# Fitting a nanobody to a helix and loop surface of an MGMT family protein

A surface that mixes tryptophan, proline and isoleucine with histidine, lysine and exposed backbone poses an awkward chemical problem: a binder must cover the nonpolar parts without leaving the polar groups short of partners. Here that surface belongs to an MGMT family protein from Corynebacterium, possibly a single domain of it, and the binder is a nanobody.

Target sequence: MPVIEQVLDFVDRIPAGQVATYGEIGHAVGCSARQVGRIMRDHGHQTNWWRVVRADGTSTVAEKARPHWITDGLPLTEKGVDLRRI

Starting nanobody: QVQLVESGGGLVQPGGSLRLSCAASGRPVFSDSNYKIAWFRQAPGQGLEAVATIRAKNGNTYYADSVKGRFTISRDNSKNTLYLQMNSLRAEDTAVYYCAALSTSEIDSTYWGQGTLVTVSS

Here is the predicted structure of the unmutated complex.
Amino acid sequence: MPVIEQVLDFVDRIPAGQVATYGEIGHAVGCSARQVGRIMRDHGHQTNWWRVVRADGTSTVAEKARPHWITDGLPLTEKGVDLRRI
Amino acid sequence: QVQLVESGGGLVQPGGSLRLSCAASGRPVFSDSNYKIAWFRQAPGQGLEAVATIRAKNGNTYYADSVKGRFTISRDNSKNTLYLQMNSLRAEDTAVYYCAALSTSEIDSTYWGQGTLVTVSS
């Protein structure tokens, strides 16, 4: 299975109330966090994209993601998802 | 292009009922499978809270624990209108209520209403 499809499938399987970091996804599918970021930027717009966050819980698209984080019931900080409380 | 307009807010006594409506103009976002449709609220001194959602794709609903059994989200796709029936109202339900159409596609727009105030007070 191509790595792009593996990343997108992984992301679409993240349930509400959970997130994954770029590094965690990369580890699970066998690529780097940077490759995951590139794949999400180029191919990930129709996935559960708001459930992918940086290692500190932030996101480059936090403003657009925040309503989805709220409806997912995720614990939040001013800048992102509070990974300490997940 | 898309506008959401809430109505039905007001002053009501504890134990009372109120029905909020949200009319969508432009394209039919409440039946668009790329949208998750929700009522949010914001009480004084609190952050934004998701009250109830409908996934347009499959009609599945979600309710915050604080409103389960008392509030019902529904839609009428023929009128492009979202509703929130609020029963057994309590003082802690006092908030500005917003309807929203949240795109699950990162590149599409998300739409918000202006908000309607609900005050539950003796």

All structures and outcomes are computed rather than measured, with each effect drawn from a comparison of predicted interfaces. Numbering runs sequentially along each chain and follows no antibody scheme.

At the start, the nanobody's framework residues Phe40, Leu48, Ala50 and Trp112 cover a helical patch formed by target Pro67, Ile70 and Thr71, while Lys36 in CDR1 hydrogen-bonds to target His68 and Thr71. CDR3 reaches from that helix, including target Lys64, across to target His45, Gln46, Trp49 and Trp50.

## S103L + T104G

Once S103L + T104G is introduced, the nanobody becomes a far weaker predicted binder. In the starting CDR3, the Ser103 backbone hydrogen-bonds to target His68, while Thr104 makes a backbone hydrogen bond to target Trp49 and rests against Trp50. The variant cannot be placed reliably on the target. Leucine may crowd the loop and glycine may loosen it, but their effects cannot be separated. The start remains the running best.

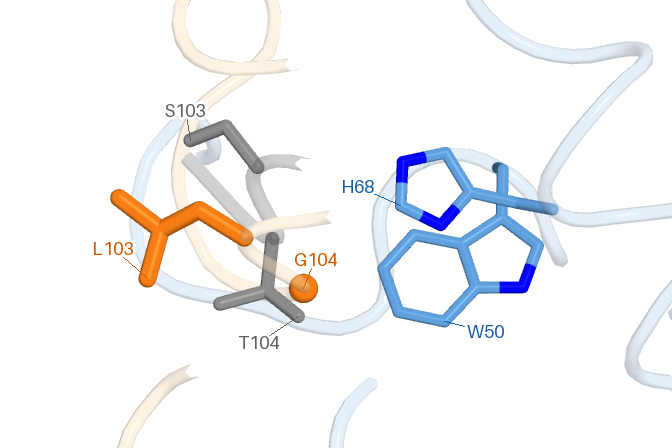
S103L and T104G beside target Trp50 and His68, with old side chains in gray, new ones in orange and target residues in blue. Throughout, dashed lines are the polar contacts of just the one model drawn; some don't hold up in repeat predictions, and the text doesn't count them.

## E106S + I107P

For the binder carrying E106S + I107P, predicted association with the target is strongly disfavored relative to the running best. Binder Glu106 pairs backbone to backbone with target His45 and also contacts Trp49 and Lys64, while binder Ile107 leans on the same histidine. No dependable pose emerges for the variant, which is dropped. Proline lacks an amide hydrogen and restricts the backbone, so it could plausibly distort this stretch, although the pair does not isolate it.

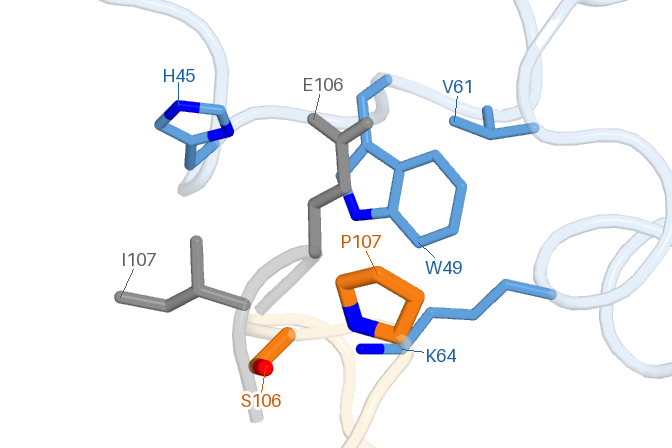
E106S and I107P, overlaid on the earlier design's pose, with target His45, Trp49, Val61 and Lys64.

## S103Y + I107S

With S103Y + I107S, the binder is expected to bind much less tightly. A large ring replaces the serine whose backbone meets target His68, and a small polar group replaces the isoleucine against target His45. Crowding and lost packing are both possible, but the modelled complex is too uncertain to tell. The starting design stays.

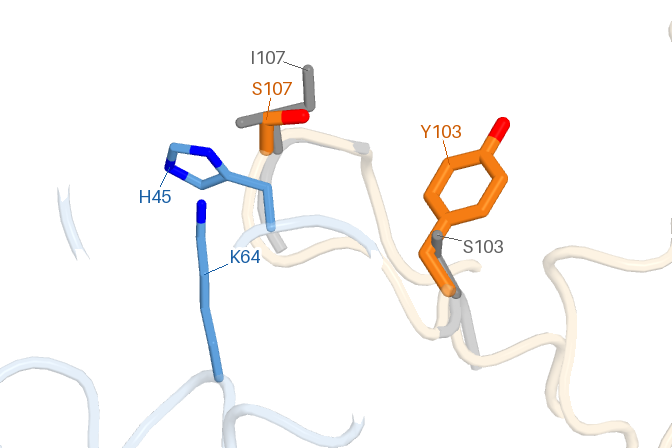
S103Y and I107S with target His45 and Lys64.

## A56N + T61I

Once A56N + T61I is introduced, the nanobody becomes a tighter predicted binder. Neither CDR2 position holds a steady contact with the target, before or after. Elsewhere, binder Lys36 gains packing against target His68, and binder Thr53 loses its packing against target Thr71. An indirect effect on CDR2 shape is conceivable, but the contacts do not explain the gain. Both mutations are carried forward.

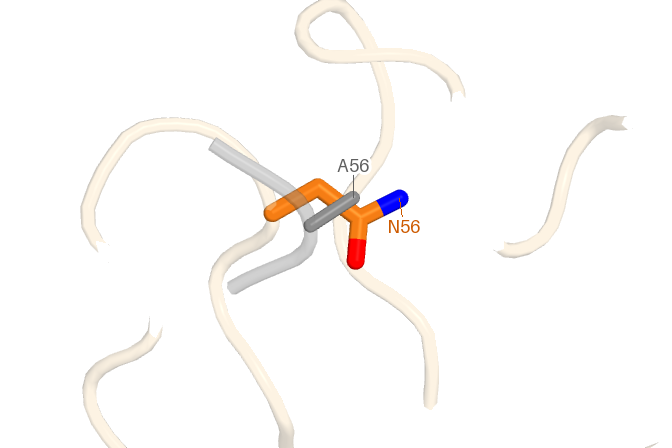
A56N, with no target residue near enough to be drawn.

## E106W

For the binder carrying E106W, computed association is disfavored relative to the running best. The tryptophan keeps this position's backbone hydrogen bonds to target His45 and Lys64, and extends its packing from target His45 and Trp49 to Met40 and Arg41. Binder Arg55 gains a hydrogen bond to target Asn48, and binder Leu102 replaces Lys36 in packing against target His68.

However, binder Ser105 loses its hydrogen bond to target Gln46. Accommodating the indole may cost more than the added surface repays, so Glu106 stays.

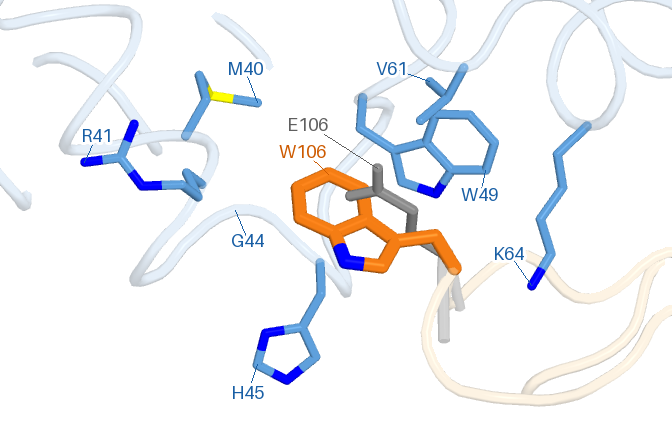
E106W among target Met40, Arg41, His45, Trp49 and Lys64.

## I107V

With I107V, the binder is expected to bind less tightly. Valine still lies against target His45, as isoleucine does, and no other contact changes. Being a carbon shorter, it may cover the ring less well while offering nothing polar in return. Ile107 is retained.

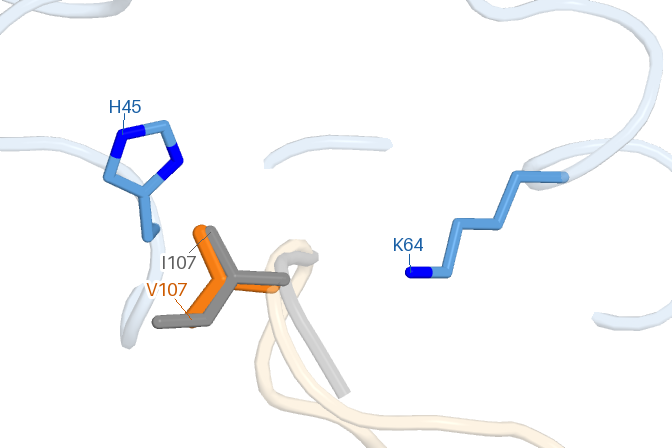
I107V beside target His45 and Lys64.

## R55Y + E106S

Once R55Y + E106S is introduced, the nanobody is predicted to become a tighter binder. Arg55 in CDR2 sits near target Arg51, so a neutral tyrosine, which only grazes target Thr71, may relieve charge repulsion. Binder Ser106 preserves the backbone hydrogen bonds to target His45 and Lys64 and the packing against Trp49, and binder Ser105 gains a backbone hydrogen bond to that lysine.

Either mutation could supply the gain, and both are kept. Serine is evidently acceptable at 106 here, which points toward proline as the trouble in E106S + I107P.

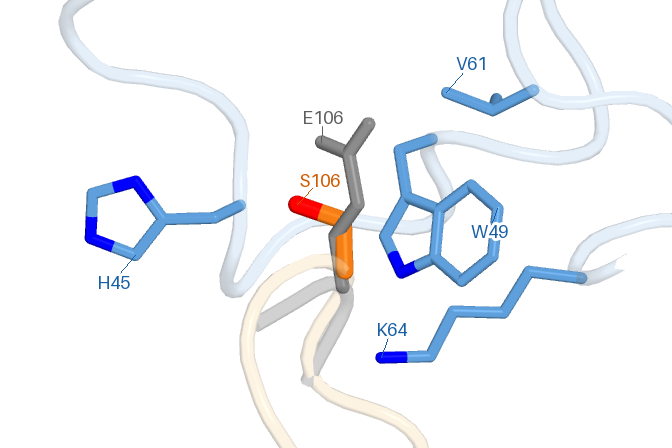
E106S with target His45, Trp49, Val61 and Lys64.

## K36H + T53H

For the binder carrying K36H + T53H, predicted association is about on par with the running best. Binder His36 gives up the lysine's hydrogen bonds to target His68 and Thr71 and only brushes His68. In CDR2, His53 settles against target Thr71, which the threonine scarcely reaches. The loss and gain may roughly cancel, and neither mutation is adopted.

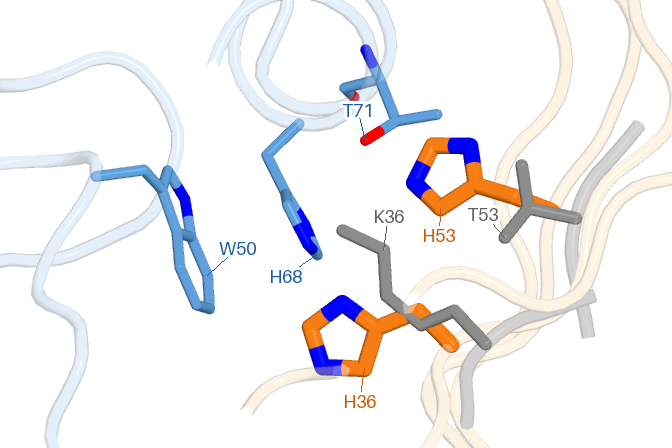
K36H and T53H with target Trp50, His68 and Thr71.

## S103N + S109N

With S103N + S109N, the binder is expected to bind less tightly. In CDR3, Asn103 keeps the backbone hydrogen bond to target His68, while Asn109 loses the serine's faint contact with target Lys64. Binder Ile107 gains packing against target Trp49 and Lys64, and binder Asp108 forms a salt bridge with that lysine.

In exchange, binder Thr104 and Ser105 lose their backbone hydrogen bonds to target Trp49 and Lys64, respectively, and binder Ser106 leaves the tryptophan. The loop's previous seating appears to be worth more than the new salt bridge, and the pair is set aside.

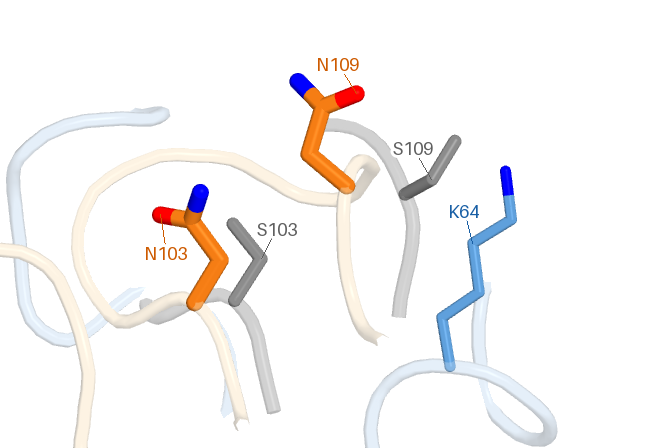
S103N and S109N with target Lys64.

## S103H + T104F + I107Q

Once S103H + T104F + I107Q is introduced, the nanobody becomes a far weaker predicted binder. Rings replace the small residues whose backbones engage target His68 and Trp49, and a flexible amide replaces the isoleucine on target His45. The loop may lack room for this bulk, but without a trustworthy pose no single mutation can be blamed. None is kept.

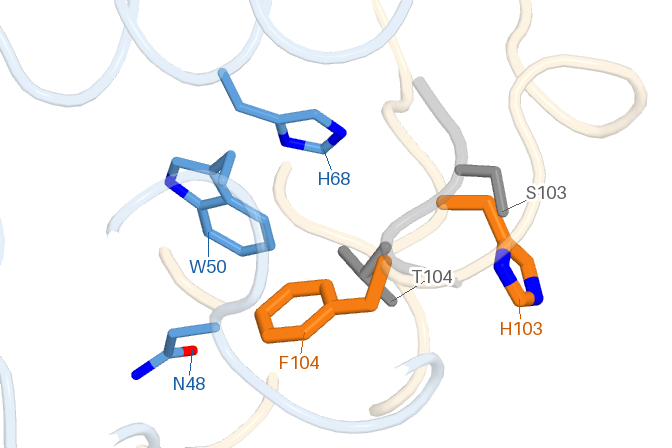
S103H and T104F with target Asn48, Trp50 and His68.

## Y55V + N60K + S109D

For the binder carrying Y55V + N60K + S109D, modelled association is disfavored relative to the running best. Binder positions 55 and 109 lose glancing contacts with target Thr71 and Lys64, and position 60 has no stable contact in either form. New packing appears between binder Thr53, Ser105 and Ile107 and target Thr71, Gln46 and Trp49, respectively.

Yet binder Thr104 and Ser105 again lose their backbone hydrogen bonds, and Ser106 its packing. The same losses accompany S103N + S109N, suggesting that Ser109 helps shape CDR3, though neither variant isolates it. The running best is unchanged.

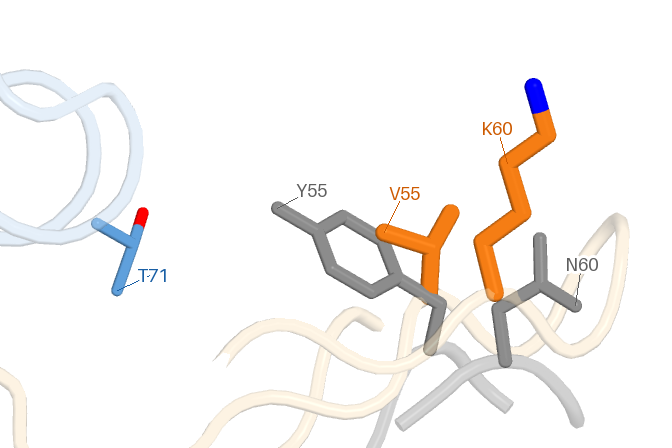
Y55V and N60K with target Thr71.

## Y55L + L102F + S105T

With Y55L + L102F + S105T, the binder is expected to bind more tightly. Where Leu102 of CDR3 rests on target Pro67, phenylalanine spans Pro67, His68 and Thr71. Binder Leu55 has no lasting contact, and Thr105 trades the serine's backbone hydrogen bond to target Lys64 for light touches on target His45, Gln46 and Trp49.

Hydrogen bonds from binder Lys36 to target Thr71 and from the binder Asp108 backbone to target Lys64 also disappear. A broad ring lying across the helix is the likeliest compensation, although it is not tested alone. All three mutations go forward.

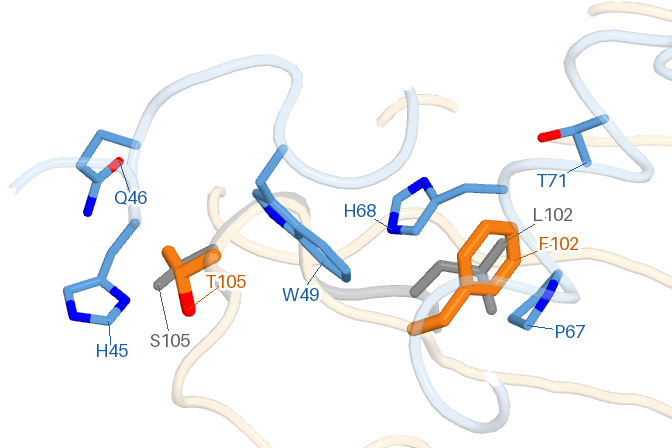
L102F and S105T with target His45, Gln46, Trp49, Pro67, His68 and Thr71.

## I107T

Once I107T is introduced, the nanobody becomes a tighter predicted binder. Threonine keeps the contact with target His45, binder Asp108 recovers its backbone hydrogen bond to target Lys64, and binder Thr104 firms up against target Trp50.

Valine has nearly the same shape yet fares worse than isoleucine, albeit in an earlier background. The hydroxyl may therefore suit these polar surroundings or help seat the loop, although it shows no hydrogen bond of its own to the target. Thr107 joins the running best.

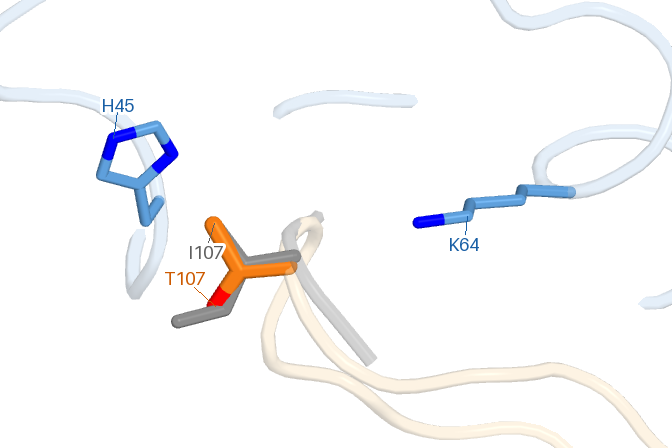
I107T beside target His45 and Lys64.

## S103G + T107V

For the binder carrying S103G + T107V, predicted association is strongly disfavored relative to the running best. Binder Gly103 still bonds through its backbone to target His68, and Val107 still meets target His45. However, the contacts that accompany I107T, from binder Thr104 to target Trp50 and binder Asp108 to target Lys64, both vanish. This fits a role for the threonine hydroxyl, with glycine's flexibility perhaps adding to the cost. Neither mutation is retained.

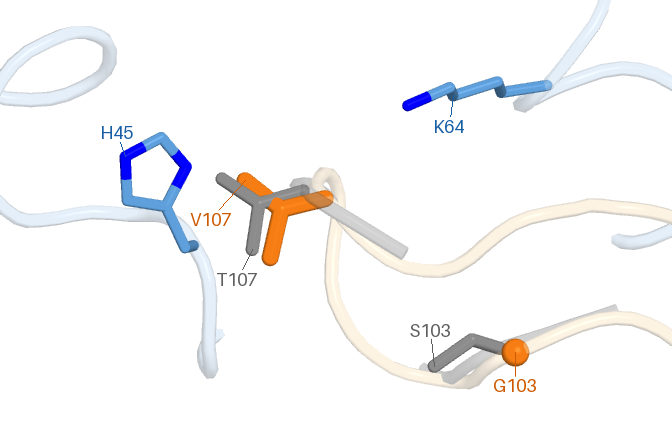
S103G and T107V with target His45 and Lys64.

## T110W

With T110W, the binder is expected to bind much less tightly. Thr110 of CDR3 only skims target Lys64 and Pro67, whereas tryptophan presses against target Glu63 and Lys64. The contacts alone do not explain so large a penalty, but the indole may shield charged groups from water without adequately replacing it. Thr110 stays.

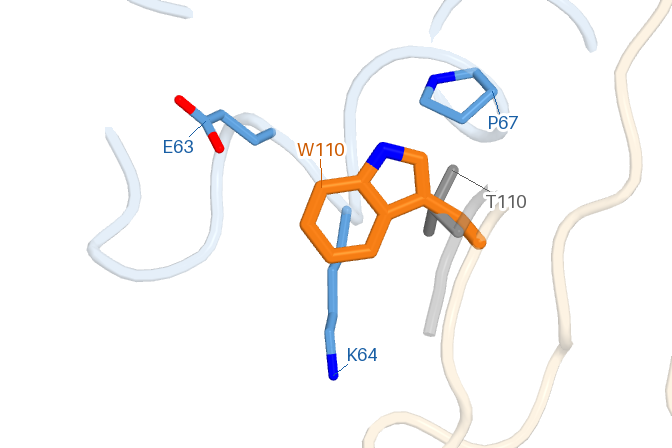
T110W with target Glu63, Lys64 and Pro67.

## F102H + T104V + S106Y

Once F102H + T104V + S106Y is introduced, the nanobody is predicted to become a far weaker binder. Histidine puts a smaller, polar ring at the position covering target Pro67, valine removes a hydroxyl near target Trp50, and tyrosine adds bulk where the binder's backbone pairs with target His45. Any of these could contribute, and the variant has no reliable pose to distinguish them. It is discarded.

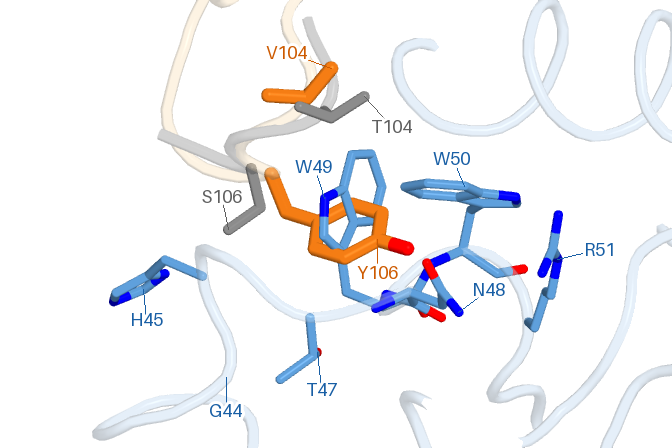
T104V and S106Y, overlaid on the earlier design's pose, with target residues including His45, Trp49 and Trp50.

## What the predictions favor at this site

The best design overall is the one reached with I107T. It carries R55L + A56N + T61I + L102F + S105T + E106S + I107T relative to the start, has a confidently modelled interface, and is predicted to bind far more tightly.

Final nanobody: QVQLVESGGGLVQPGGSLRLSCAASGRPVFSDSNYKIAWFRQAPGQGLEAVATILNKNGNIYYADSVKGRFTISRDNSKNTLYLQMNSLRAEDTAVYYCAAFSTTSTDSTYWGQGTLVTVSS

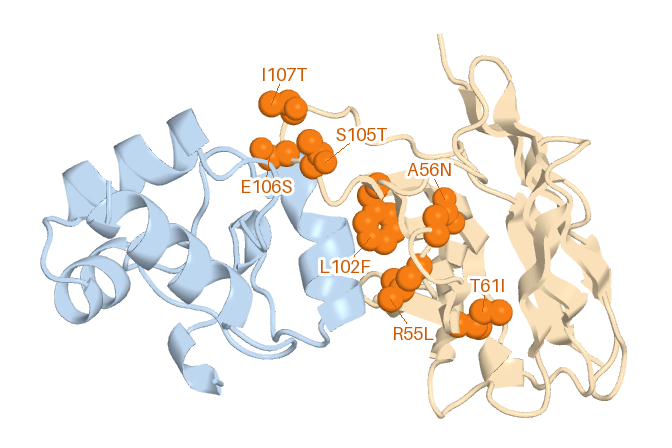
The whole final complex, with the target in pale blue, the binder in pale orange and side chains that differ from the start as orange spheres.

The predictions favor nonpolar cover over target Pro67, Ile70 and Thr71, supplied by binder Phe40, Leu48, Ala50 and Trp112, which are never varied here. The best design extends that cover with phenylalanine at 102 and keeps Lys36 hydrogen-bonded to target His68.

The rest of CDR3 works largely through its backbone, with Ser103, Thr104, Ser106 and Asp108 engaging target His68, Trp49, His45 and Lys64. Small polar side chains are favored: serine at 103 and 106, and threonine at 104 and 107, with only the last supported by a single mutation. A neutral residue at binder position 55 also appears suitable near target Arg51.

The predictions argue against tryptophan at binder positions 106 and 110 and valine at 107. Every variant replacing Ser103, Thr104 or Ser109 also fares worse, as does the one with proline at 107, though always alongside other mutations. Added contact is generally not favored when it comes with the loss of the loop's hold on target Trp49.